Q: What is the target?

A: A universal stress protein from Betaproteobacteria, possibly just one domain of it. The binder is a nanobody.

Q: Here is the target sequence: MPCVRTIKGGRMFKSILIPTDGSKLSDQAVRQGLQLAKSLGAKVVALHVTAPFHVLAASAAALTETREQSEKGAAEFSKRIFDVIAGMAREAGVACTCHSHSGEHVWQEIIMAAEKFGCDAICMASHGRRGIGAVLIGSETVKVLTHSKIPVLVVR

And the starting nanobody: QVQLQESGGGLVQAGGSLRLSCAASGGTSDRYTFGWFRQAPGKEREFVAASNGIGGSTYYADSVRGRFTISRDNAKNTVYLEMNSLKPEDTAVYYCAADPWRIHTSEIFLGADFWGQGTQVTVSS

Computed backbone of the complex, before any changes:
């Protein structure tokens, strides 16, 4: 029987935050985080951080749409991601809620979400959508590791 | 500081209609998610309806779907709950809630940051 390690004074991890950006790496983190939650009897909070309109508008390609169109597109993208995650969670028998928030600094939103939803662990990918290349761990993941007061599991 | 004030509660006969209002002050925006919850005596507080912010979806509890409609007037910072075909089991204190985060599941509006004081709705048989 594998040794089960508990946090001092209670069971290990009751609520796991899983950030996603819809990338293949974040999908892997979601899958592994759900299996971990199942093994621990934990619930999952899935999070999608979206870019605010003023950040998107500073990108020249985004100047052709209104703020309302941009927000609707972000909401629709989040919904597509979360329909998939809800299906995975249902199949695994894991309680899962899904939330999104617009923020300039993805790592800050992740830290804030863990506190807001009472999560006691974060399970995230080593890279996001922009993390392809020579860097082993993406900058947002490094910042979460640096600033988190709760355990962080990084999925490669 | 966001503050929420519900109004429009009262006594109504079964089959009747009521419209609740929730006035928000203190810095909400069109991005905020607003929701309605209710709590009957001796029961846990339960989700009724939510309206995500700009571009987002609405959600309803199964027990009220087709009978209740949530709407919002961002110019007035006011959220409404139109309640039709009321039943005695709809009797409860109704609470308005607000949160800067969007929800994407119909079952849970966890961790709303701001709550109103509640308004009593009583449906007589």
């Amino acid at each position: 029987m594998p040794c089960v390690r508990t946090i001092k004074g209670g069971r290990m991890f009751k609520s796991i935050l899983i950030p996603t950006d819809g990338s293949k790496l974040s999908d892997q983190a979601v899958r592994q985080g759900l299996q971990l939650a199942k093994s621990l009897g934990a619930k999952v909070v899935a999070l999608h951080v979206t870019a605010p309109f003023h950040v998107l508008a500073a990108s020249a390609a985004a100047l052709t749409e209104t703020r309302e169109q941009s927000e609707k597109g972000a909401a629709e993208f989040s919904k597509r991601i979360f329909d998939v995650i809800a299906g995975m969670a249902r199949e695994a028998g894991v309680a899962c809620t899904c939330h999104s928030h617009s923020g300039e600094h993805v790592w800050q939103e992740i830290i804030m979400a863990a506190e807001k939803f009472g999560c006691d662990a974060i399970c995230m990918a080593s890279h996001g959508r922009r993390g392809i290349g020579a860097v082993l761990i993406g900058s947002e993941t490094v910042k979460v590791l640096t600033h988190s007061k709760i355990p962080v599991l990084v999925v490669r | 500081q966001v503050q929420l004030q519900e109004s429009g509660g009262g006594l109504v006969q079964a089959g009747g209609s009521l419209r609740l209002s929730c006035a928000a002050s203190g810095g909400t925006s069109d991005r905020y998610t607003f929701g309605w919850f209710r709590q009957a005596p001796g029961k846990e507080r339960e989700f009724v309806a939510a309206s995500n912010g700009i571009g987002g979806s609405t959600y309803y509890a199964d027990s009220v779907r087709g009978r209740f409609t949530i709407s919002r007037d961002n110019a007035k910072n006011t959220v409404y709950l139109e309640m039709n075909s009321l039943k005695p089991e709809d009797t409860a204190v109704y609470y308005c809630a607000a949160d800067p985060w969007r929800i994407h599941t119909s079952e849970i509006f966890l961790g709303a940051d701001f709550w109103g004081q509640g308004t009593q709705v009583t449906v007589s048989s």

Where do they meet?

A: At an exposed strand, target Cys96 to His101, flanked by two helices. One carries target Arg67, Glu71 and Phe82, the other Lys116 and Phe117. The binder's CDR3 runs along the strand, with CDR1 and CDR2 beside the first helix. Numbering is sequential along each chain, not an antibody scheme.

Every structure and outcome here is a computer prediction, not a measurement. Each design changes the parent, the best binder so far.

Q: Does Ile54Lys + Gly55Ser + Trp101Met + Ala112Gly sacrifice binding strength?

A: Yes, predicted strength falls sharply, and no reliable pose emerges. In the parent, CDR3's Trp101 packs against target Leu47, His101, Ala113, Lys116 and Phe117, while CDR2's Ile54 rests on target Glu68 and Glu71. Methionine may fill the tryptophan's space poorly, though the four changes can't be separated.

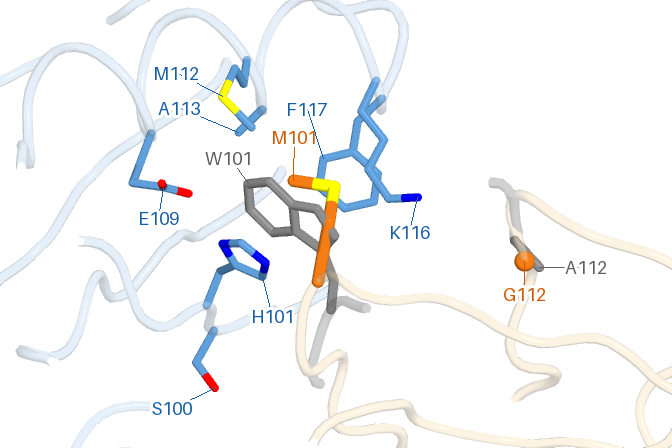
Trp101Met and Ala112Gly overlaid on the parent's pose near target His101, Lys116 and Phe117, with old side chains gray, new ones orange and target residues blue. The close-ups each come from a single predicted structure, whose polar contacts are dashed; some don't hold up in repeat predictions, and the text doesn't count them.

Q: Pick the right word for the binding of Arg31Asp + Gly56Asp + Arg102Phe + Leu110Thr: stronger or weaker?

A: Much weaker in the prediction, with no dependable pose. Binder Arg31, in CDR1, and Arg102, in CDR3, both form salt bridges with target Glu71. Removing them and adding two acids probably turns attraction into repulsion.

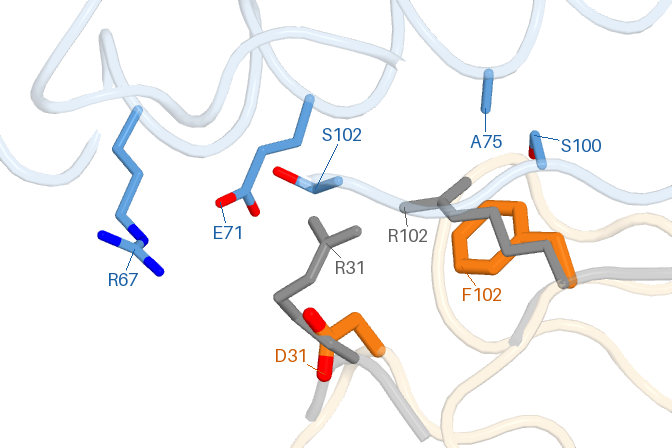
Arg102Phe and Arg31Asp near target Arg67, Glu71 and Ser100.

Q: Any binding penalty from Gly55Ser + Asp99Glu + Arg102Lys + Ile108Thr?

A: Yes, a large predicted penalty, and the placement is uncertain. Binder Asp99 pairs with target Lys116, and Arg102 with target Glu71, but both replacements keep their charge. Binder Gly55 and Ile108 only graze the target, so the contacts offer no clear explanation.

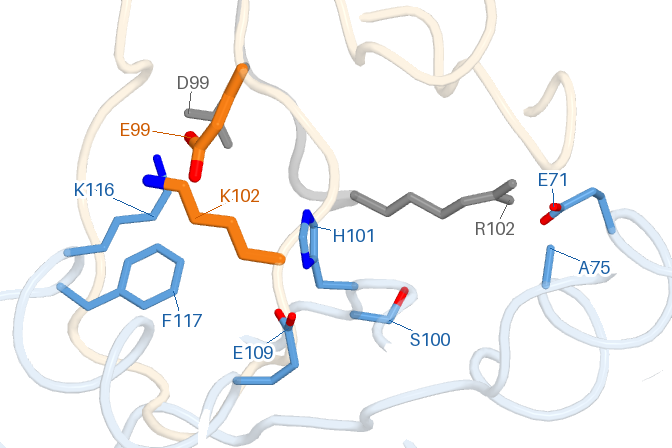
Arg102Lys and Asp99Glu overlaid on the parent's pose near target Glu71 and Lys116.

Q: Is Ile54Trp + Arg102Lys + His104Tyr worth pursuing for binding?

A: Yes, it is predicted to bind better and becomes the parent. Binder Tyr104 keeps histidine's hydrogen bonds to target Cys98 and Ser100 and its packing on Phe82, and also reaches target Ser78 and Lys79. Binder Lys102 retains the bridge to target Glu71, adding contact with Ala75 and a backbone hydrogen bond to His99.

Binder Trp54 extends to target Arg67, which loses its salt bridge with binder Asp30, and binder Thr105 gains a hydrogen bond to the target Cys98 backbone. The larger rings plausibly help by covering more of the helix.

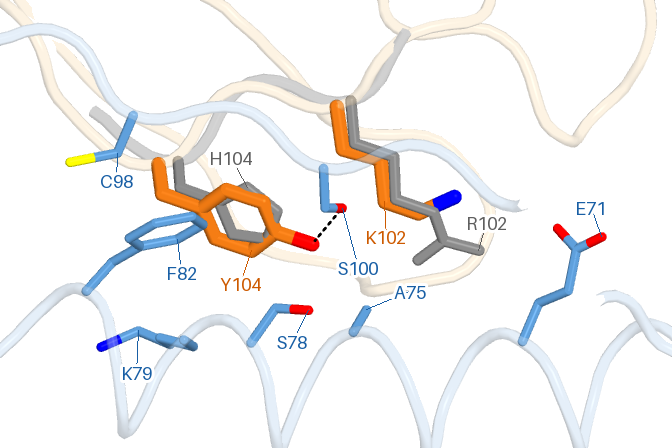
His104Tyr and Arg102Lys with target Glu71, Ser78, Lys79 and Phe82.

Q: Does Tyr104Arg + Phe109Ile + Gly111Ser + Asp113Glu make the nanobody a weaker binder?

A: Yes, far weaker by prediction, without a trustworthy pose. Two CDR3 rings go: Tyr104, against target Phe82, and Phe109, against target Lys43, Thr97 and Phe117. Arginine at 104 would also bring positive charge near target Lys79. Binder 111 and 113, both touching target Lys116, could contribute too.

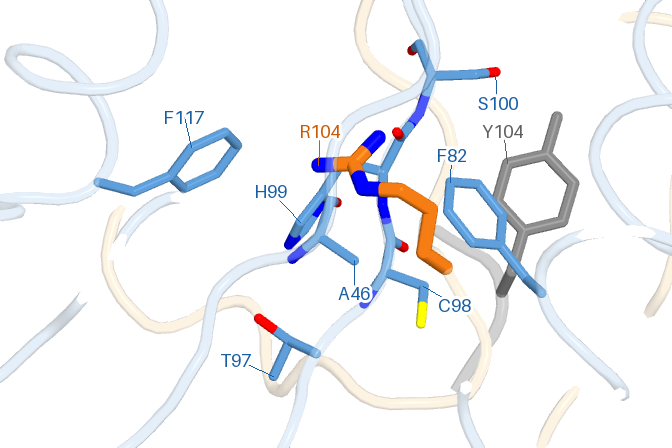
Tyr104Arg overlaid on the parent's pose near target Phe82, Cys98 and Ser100.

Q: Does Tyr59Phe + Thr105Ser + Glu107Ala cost binding strength?

A: Yes, a great deal in the model, which finds no convincing pose. Binder Thr105 packs on target Thr97 and Cys98, and serine lacks its methyl group. Binder Tyr59 and Glu107 make only slight contact, so the size of the drop is unexplained.

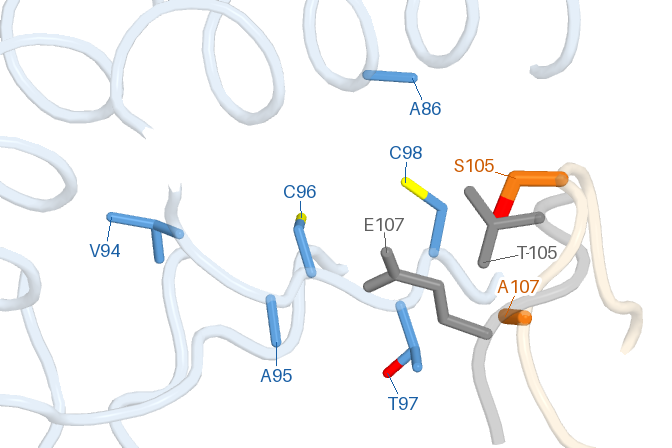
Thr105Ser and Glu107Ala beside target Cys96, Thr97 and Cys98.

Q: Stronger or weaker with Arg31Phe + Gly55Leu + Tyr104Leu + Phe109Tyr?

A: Much weaker, as computed, and the pose is unresolved. Phenylalanine cannot replace binder Arg31's salt bridge with target Glu71, and leucine lacks Tyr104's flat ring and hydroxyl. Bulk at binder Gly55, close to target Lys72 and Ala75, may also interfere.

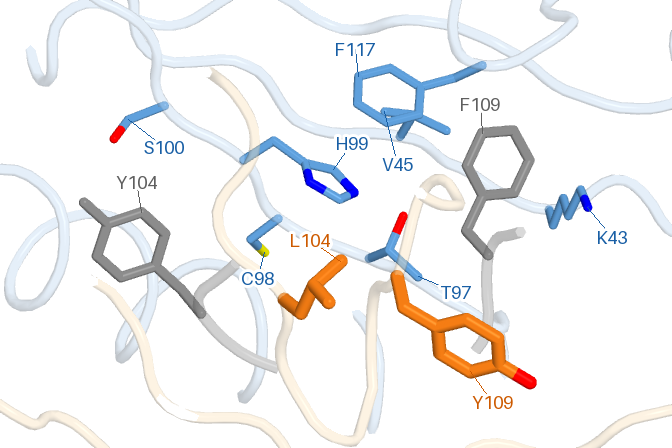
Tyr104Leu and Phe109Tyr overlaid on the parent's pose near target Lys43, Thr97 and Ser100.

Q: Any binding penalty from Pro100Gln + Trp101Tyr + Ile108Pro + Gly111Asn?

A: None; it's a predicted bonus, and this becomes the parent. Binder Tyr101 keeps all of tryptophan's packing partners and adds target His99. Binder Asn111 keeps glycine's backbone hydrogen bond to target Lys116 and adds one to that residue's backbone. Binder 100 and 108 still only brush the target.

The gain comes despite losing the bridge from binder Arg31 to target Glu71 and the bond from binder Thr105 to target Cys98. The new contacts at 101 and 111 may account for it, though neither is isolated.

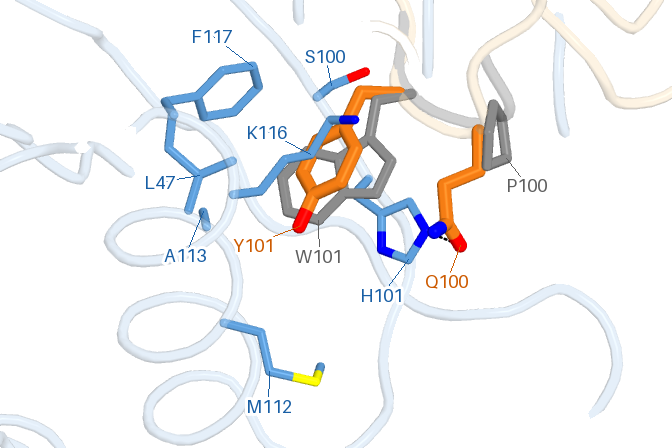
Trp101Tyr and Pro100Gln with target Leu47, His101, Lys116 and Phe117.

Q: Is Trp54Phe + Tyr101Leu worth pursuing for binding?

A: No, predicted binding is far worse, with no settled pose. Both side chains shrink: binder 54 over target Arg67, Glu68 and Glu71, and binder 101 in the pocket by target Leu47 and Phe117. Since the smaller isoleucine serves at 54 in the starting design, losing the ring at 101 is the likelier cause.

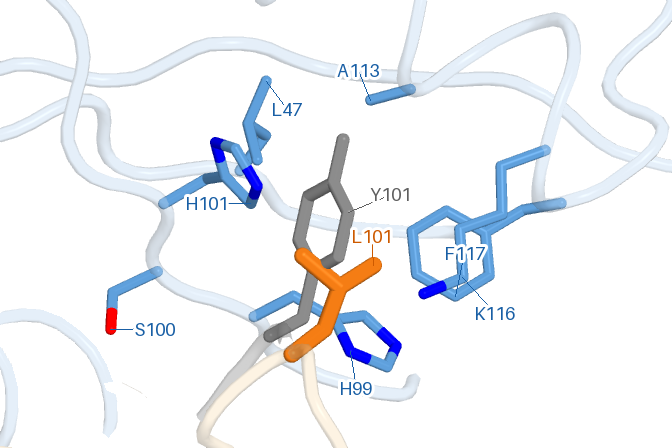
Tyr101Leu among target Leu47, His99, His101 and Phe117.

Q: Does Trp54Lys + Tyr101Asn + Ile103His + Tyr104Ile weaken the binder?

A: Yes, greatly, according to the model, which cannot place it reliably. Binder 54, 101 and 104 all lose their rings, probably stripping packing from both target helices. Binder Ile103 only skims target Cys98 and His99.

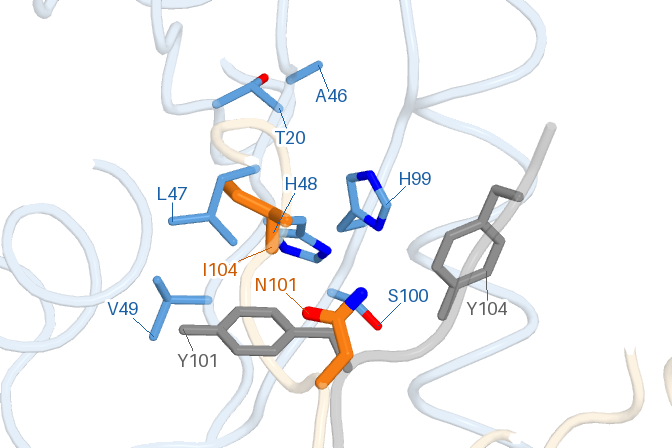
Tyr104Ile and Tyr101Asn overlaid on the parent's pose near target Leu47, His99 and Ser100.

Q: Does Tyr101Ser + Glu107Tyr + Phe109Leu sacrifice binding strength?

A: Yes, the predicted loss is severe and the pose uncertain. Serine is probably too small for binder Tyr101's pocket. The other changes may disturb the strand contacts of binder Glu107 with target Thr97 and binder Phe109 with target His99.

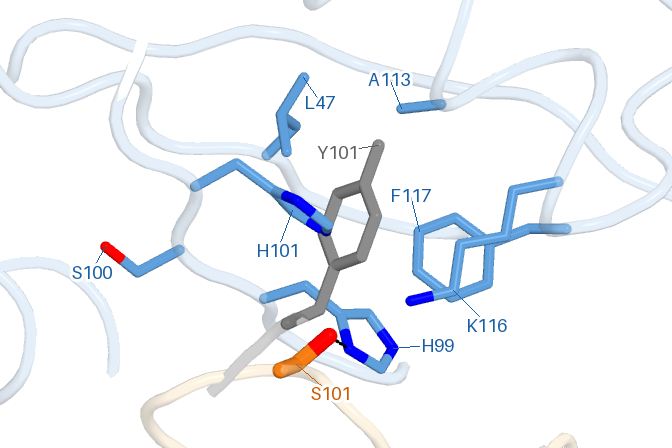
Tyr101Ser facing target Leu47, His101, Ala113 and Phe117.

Q: Which word fits Tyr59Glu + Tyr101Arg + Thr105Trp + Pro108Asn: stronger or weaker?

A: Weaker, by a wide predicted margin, with no credible pose. Arginine at binder 101 would put a positive charge in a partly hydrophobic pocket beside target Lys116. Tryptophan may also be too bulky where binder Thr105 meets target Cys98.

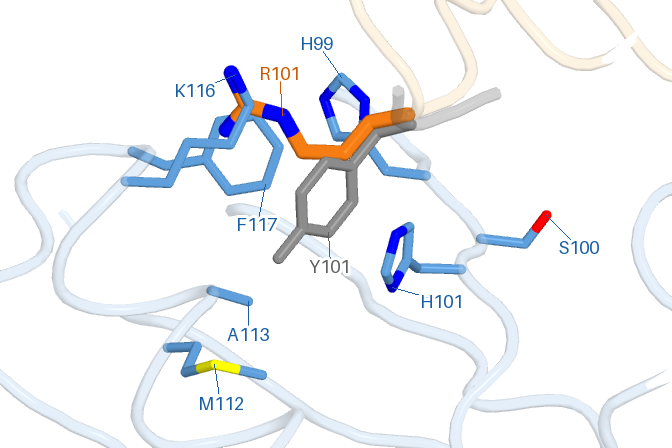
Tyr101Arg overlaid on the parent's pose near target His101, Lys116 and Phe117.

Q: Any binding penalty from Phe109Gln + Asp113Lys?

A: None predicted, and no bonus either, so the parent stays. Binder 109 shifts its packing from target His99 to Thr97, and binder 113 gives up its salt bridge with target Lys116. Target His99 loses contact with binder Tyr101 but regains a backbone hydrogen bond from binder Lys102. Neither the ring at 109 nor this salt bridge seems essential.

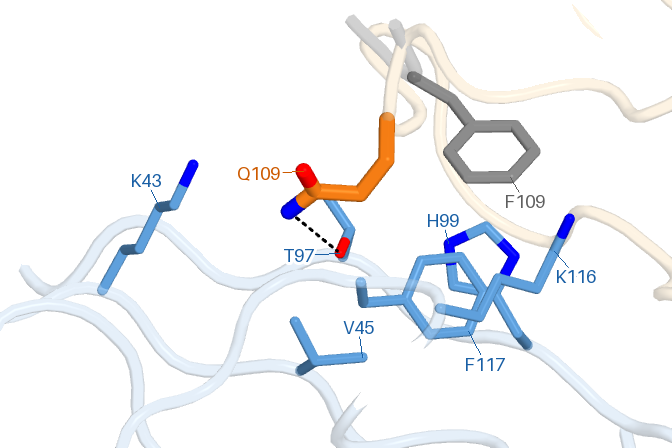
Phe109Gln near target Thr97, His99 and Phe117.

Q: Is Glu107Asp + Leu110Pro worth pursuing for binding?

A: Yes, modelled binding improves, making this the parent. Binder 107 trades packing on target Thr97 for a light touch on Cys96, and binder 110 makes no lasting contact before or after.

The gains lie elsewhere: binder Lys102 and Thr105 hydrogen-bond to target His99 and Thr97, respectively, and binder Phe109 packs on target Lys43. Binder Asn111 loses its backbone bond to target Lys116. Proline and the shorter acid may work indirectly, by shaping CDR3.

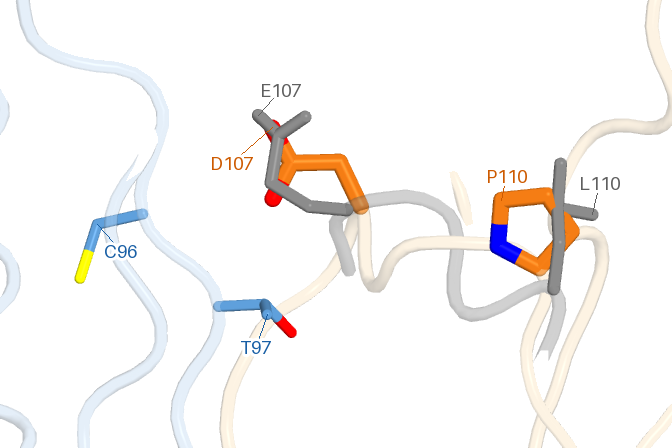
Glu107Asp and Leu110Pro with target Cys96 and Thr97.

Q: Does Gly55Ser + Lys102Glu + Ile103Tyr + Asn111Gln make it a weaker binder?

A: Yes, much weaker in the prediction. Binder Glu102 keeps its backbone bonds to the strand but loses the salt bridge with target Glu71, and like charges probably repel. Binder Gln111 hydrogen-bonds differently to target Lys116, and binder Trp54, Tyr101 and Tyr104 each lose some packing. New contacts from binder Ser55 to target Ala75 and binder Tyr103 to target His99 don't compensate.

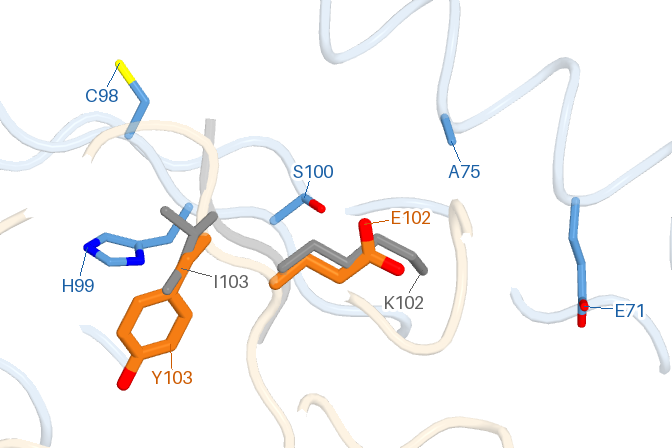
Lys102Glu and Ile103Tyr near target Glu71, Ala75 and His99.

Q: Does Ile103Val + Tyr104Trp + Asn111Ala + Ala112Ile give up binding strength?

A: Yes, a lot of predicted strength. Binder Trp104 keeps its hydrogen bonds and reaches target Ala75, but no longer packs on Ser100. Binder Lys102 loses its contacts with target Ala75 and His99, suggesting crowding, and binder Thr105 loses its bond to target Thr97. Binder Ala111 also forfeits asparagine's hydrogen bonds to target Lys116, so the ring may not be solely responsible.

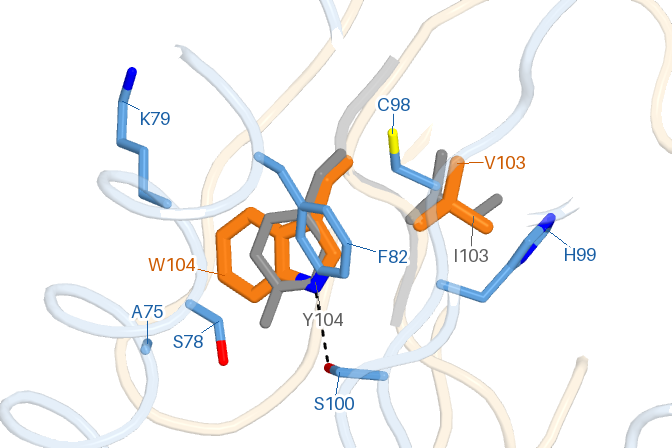
Tyr104Trp and Ile103Val with target Ala75, Lys79, Phe82 and Ser100.

Q: Stronger or weaker with Tyr101Ser + Tyr104Trp + Asn111Met?

A: Far weaker, as predicted, with no reliable pose. Methionine cannot reproduce binder Asn111's side-chain hydrogen bonds to target Lys116. The previous design keeps a pose with Trp104 and without Asn111, so emptying the pocket at binder 101 is the leading suspect.

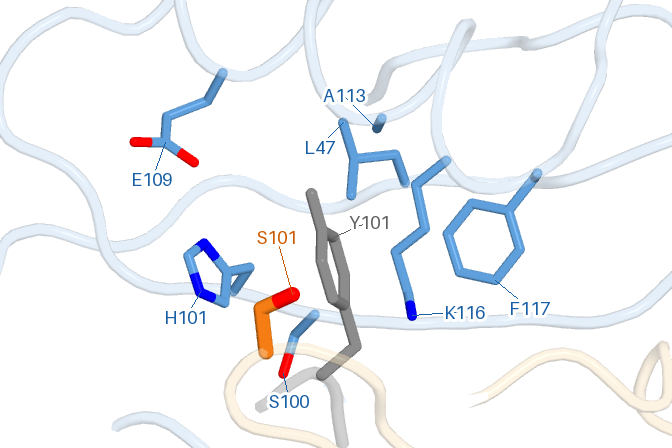
Tyr101Ser overlaid on the parent's pose near target Leu47, His101 and Phe117.

Q: Which design is best overall?

A: The one combining Ile54Trp + Pro100Gln + Trp101Tyr + Arg102Lys + His104Tyr + Glu107Asp + Ile108Pro + Leu110Pro + Gly111Asn. It has a confidently modelled interface and far better predicted binding than the start.

Its sequence: QVQLQESGGGLVQAGGSLRLSCAASGGTSDRYTFGWFRQAPGKEREFVAASNGWGGSTYYADSVRGRFTISRDNAKNTVYLEMNSLKPEDTAVYYCAADQYKIYTSDPFPNADFWGQGTQVTVSS

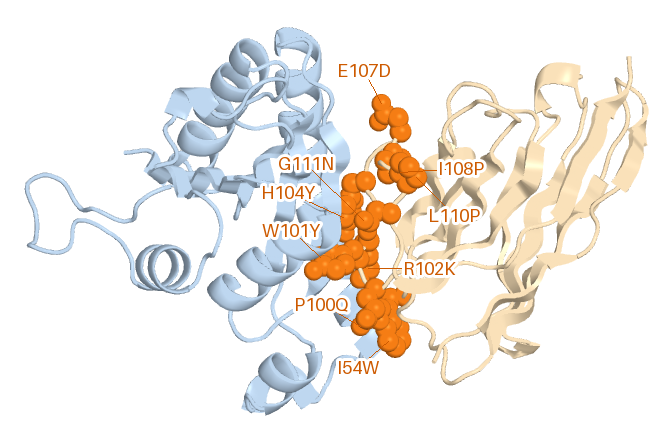
The whole final complex, target pale blue and binder pale orange, with side chains that differ from the start as orange spheres.

Q: What does this target want from a binder?

A: The predictions favor a CDR3 whose backbone, at 102 and 104, pairs with target Ser100 and Cys98, with rings packing on either side. That means tyrosine or tryptophan at binder 101, by target Leu47 and Phe117, and tyrosine or histidine at binder 104, by target Phe82. Binder 102 suits lysine or arginine, facing target Glu71.

In support, the best design has Trp54 on the first helix, Thr105 on the strand, and Asp99 and Asn111 holding target Lys116. Binder 109 and 113 appear more forgiving.

The predictions disfavor designs with a nonaromatic residue at 101 or 104, tryptophan at 104, no positive charge at 102, or a replacement for Gly55. All these changes come bundled with others, so each preference is an inference.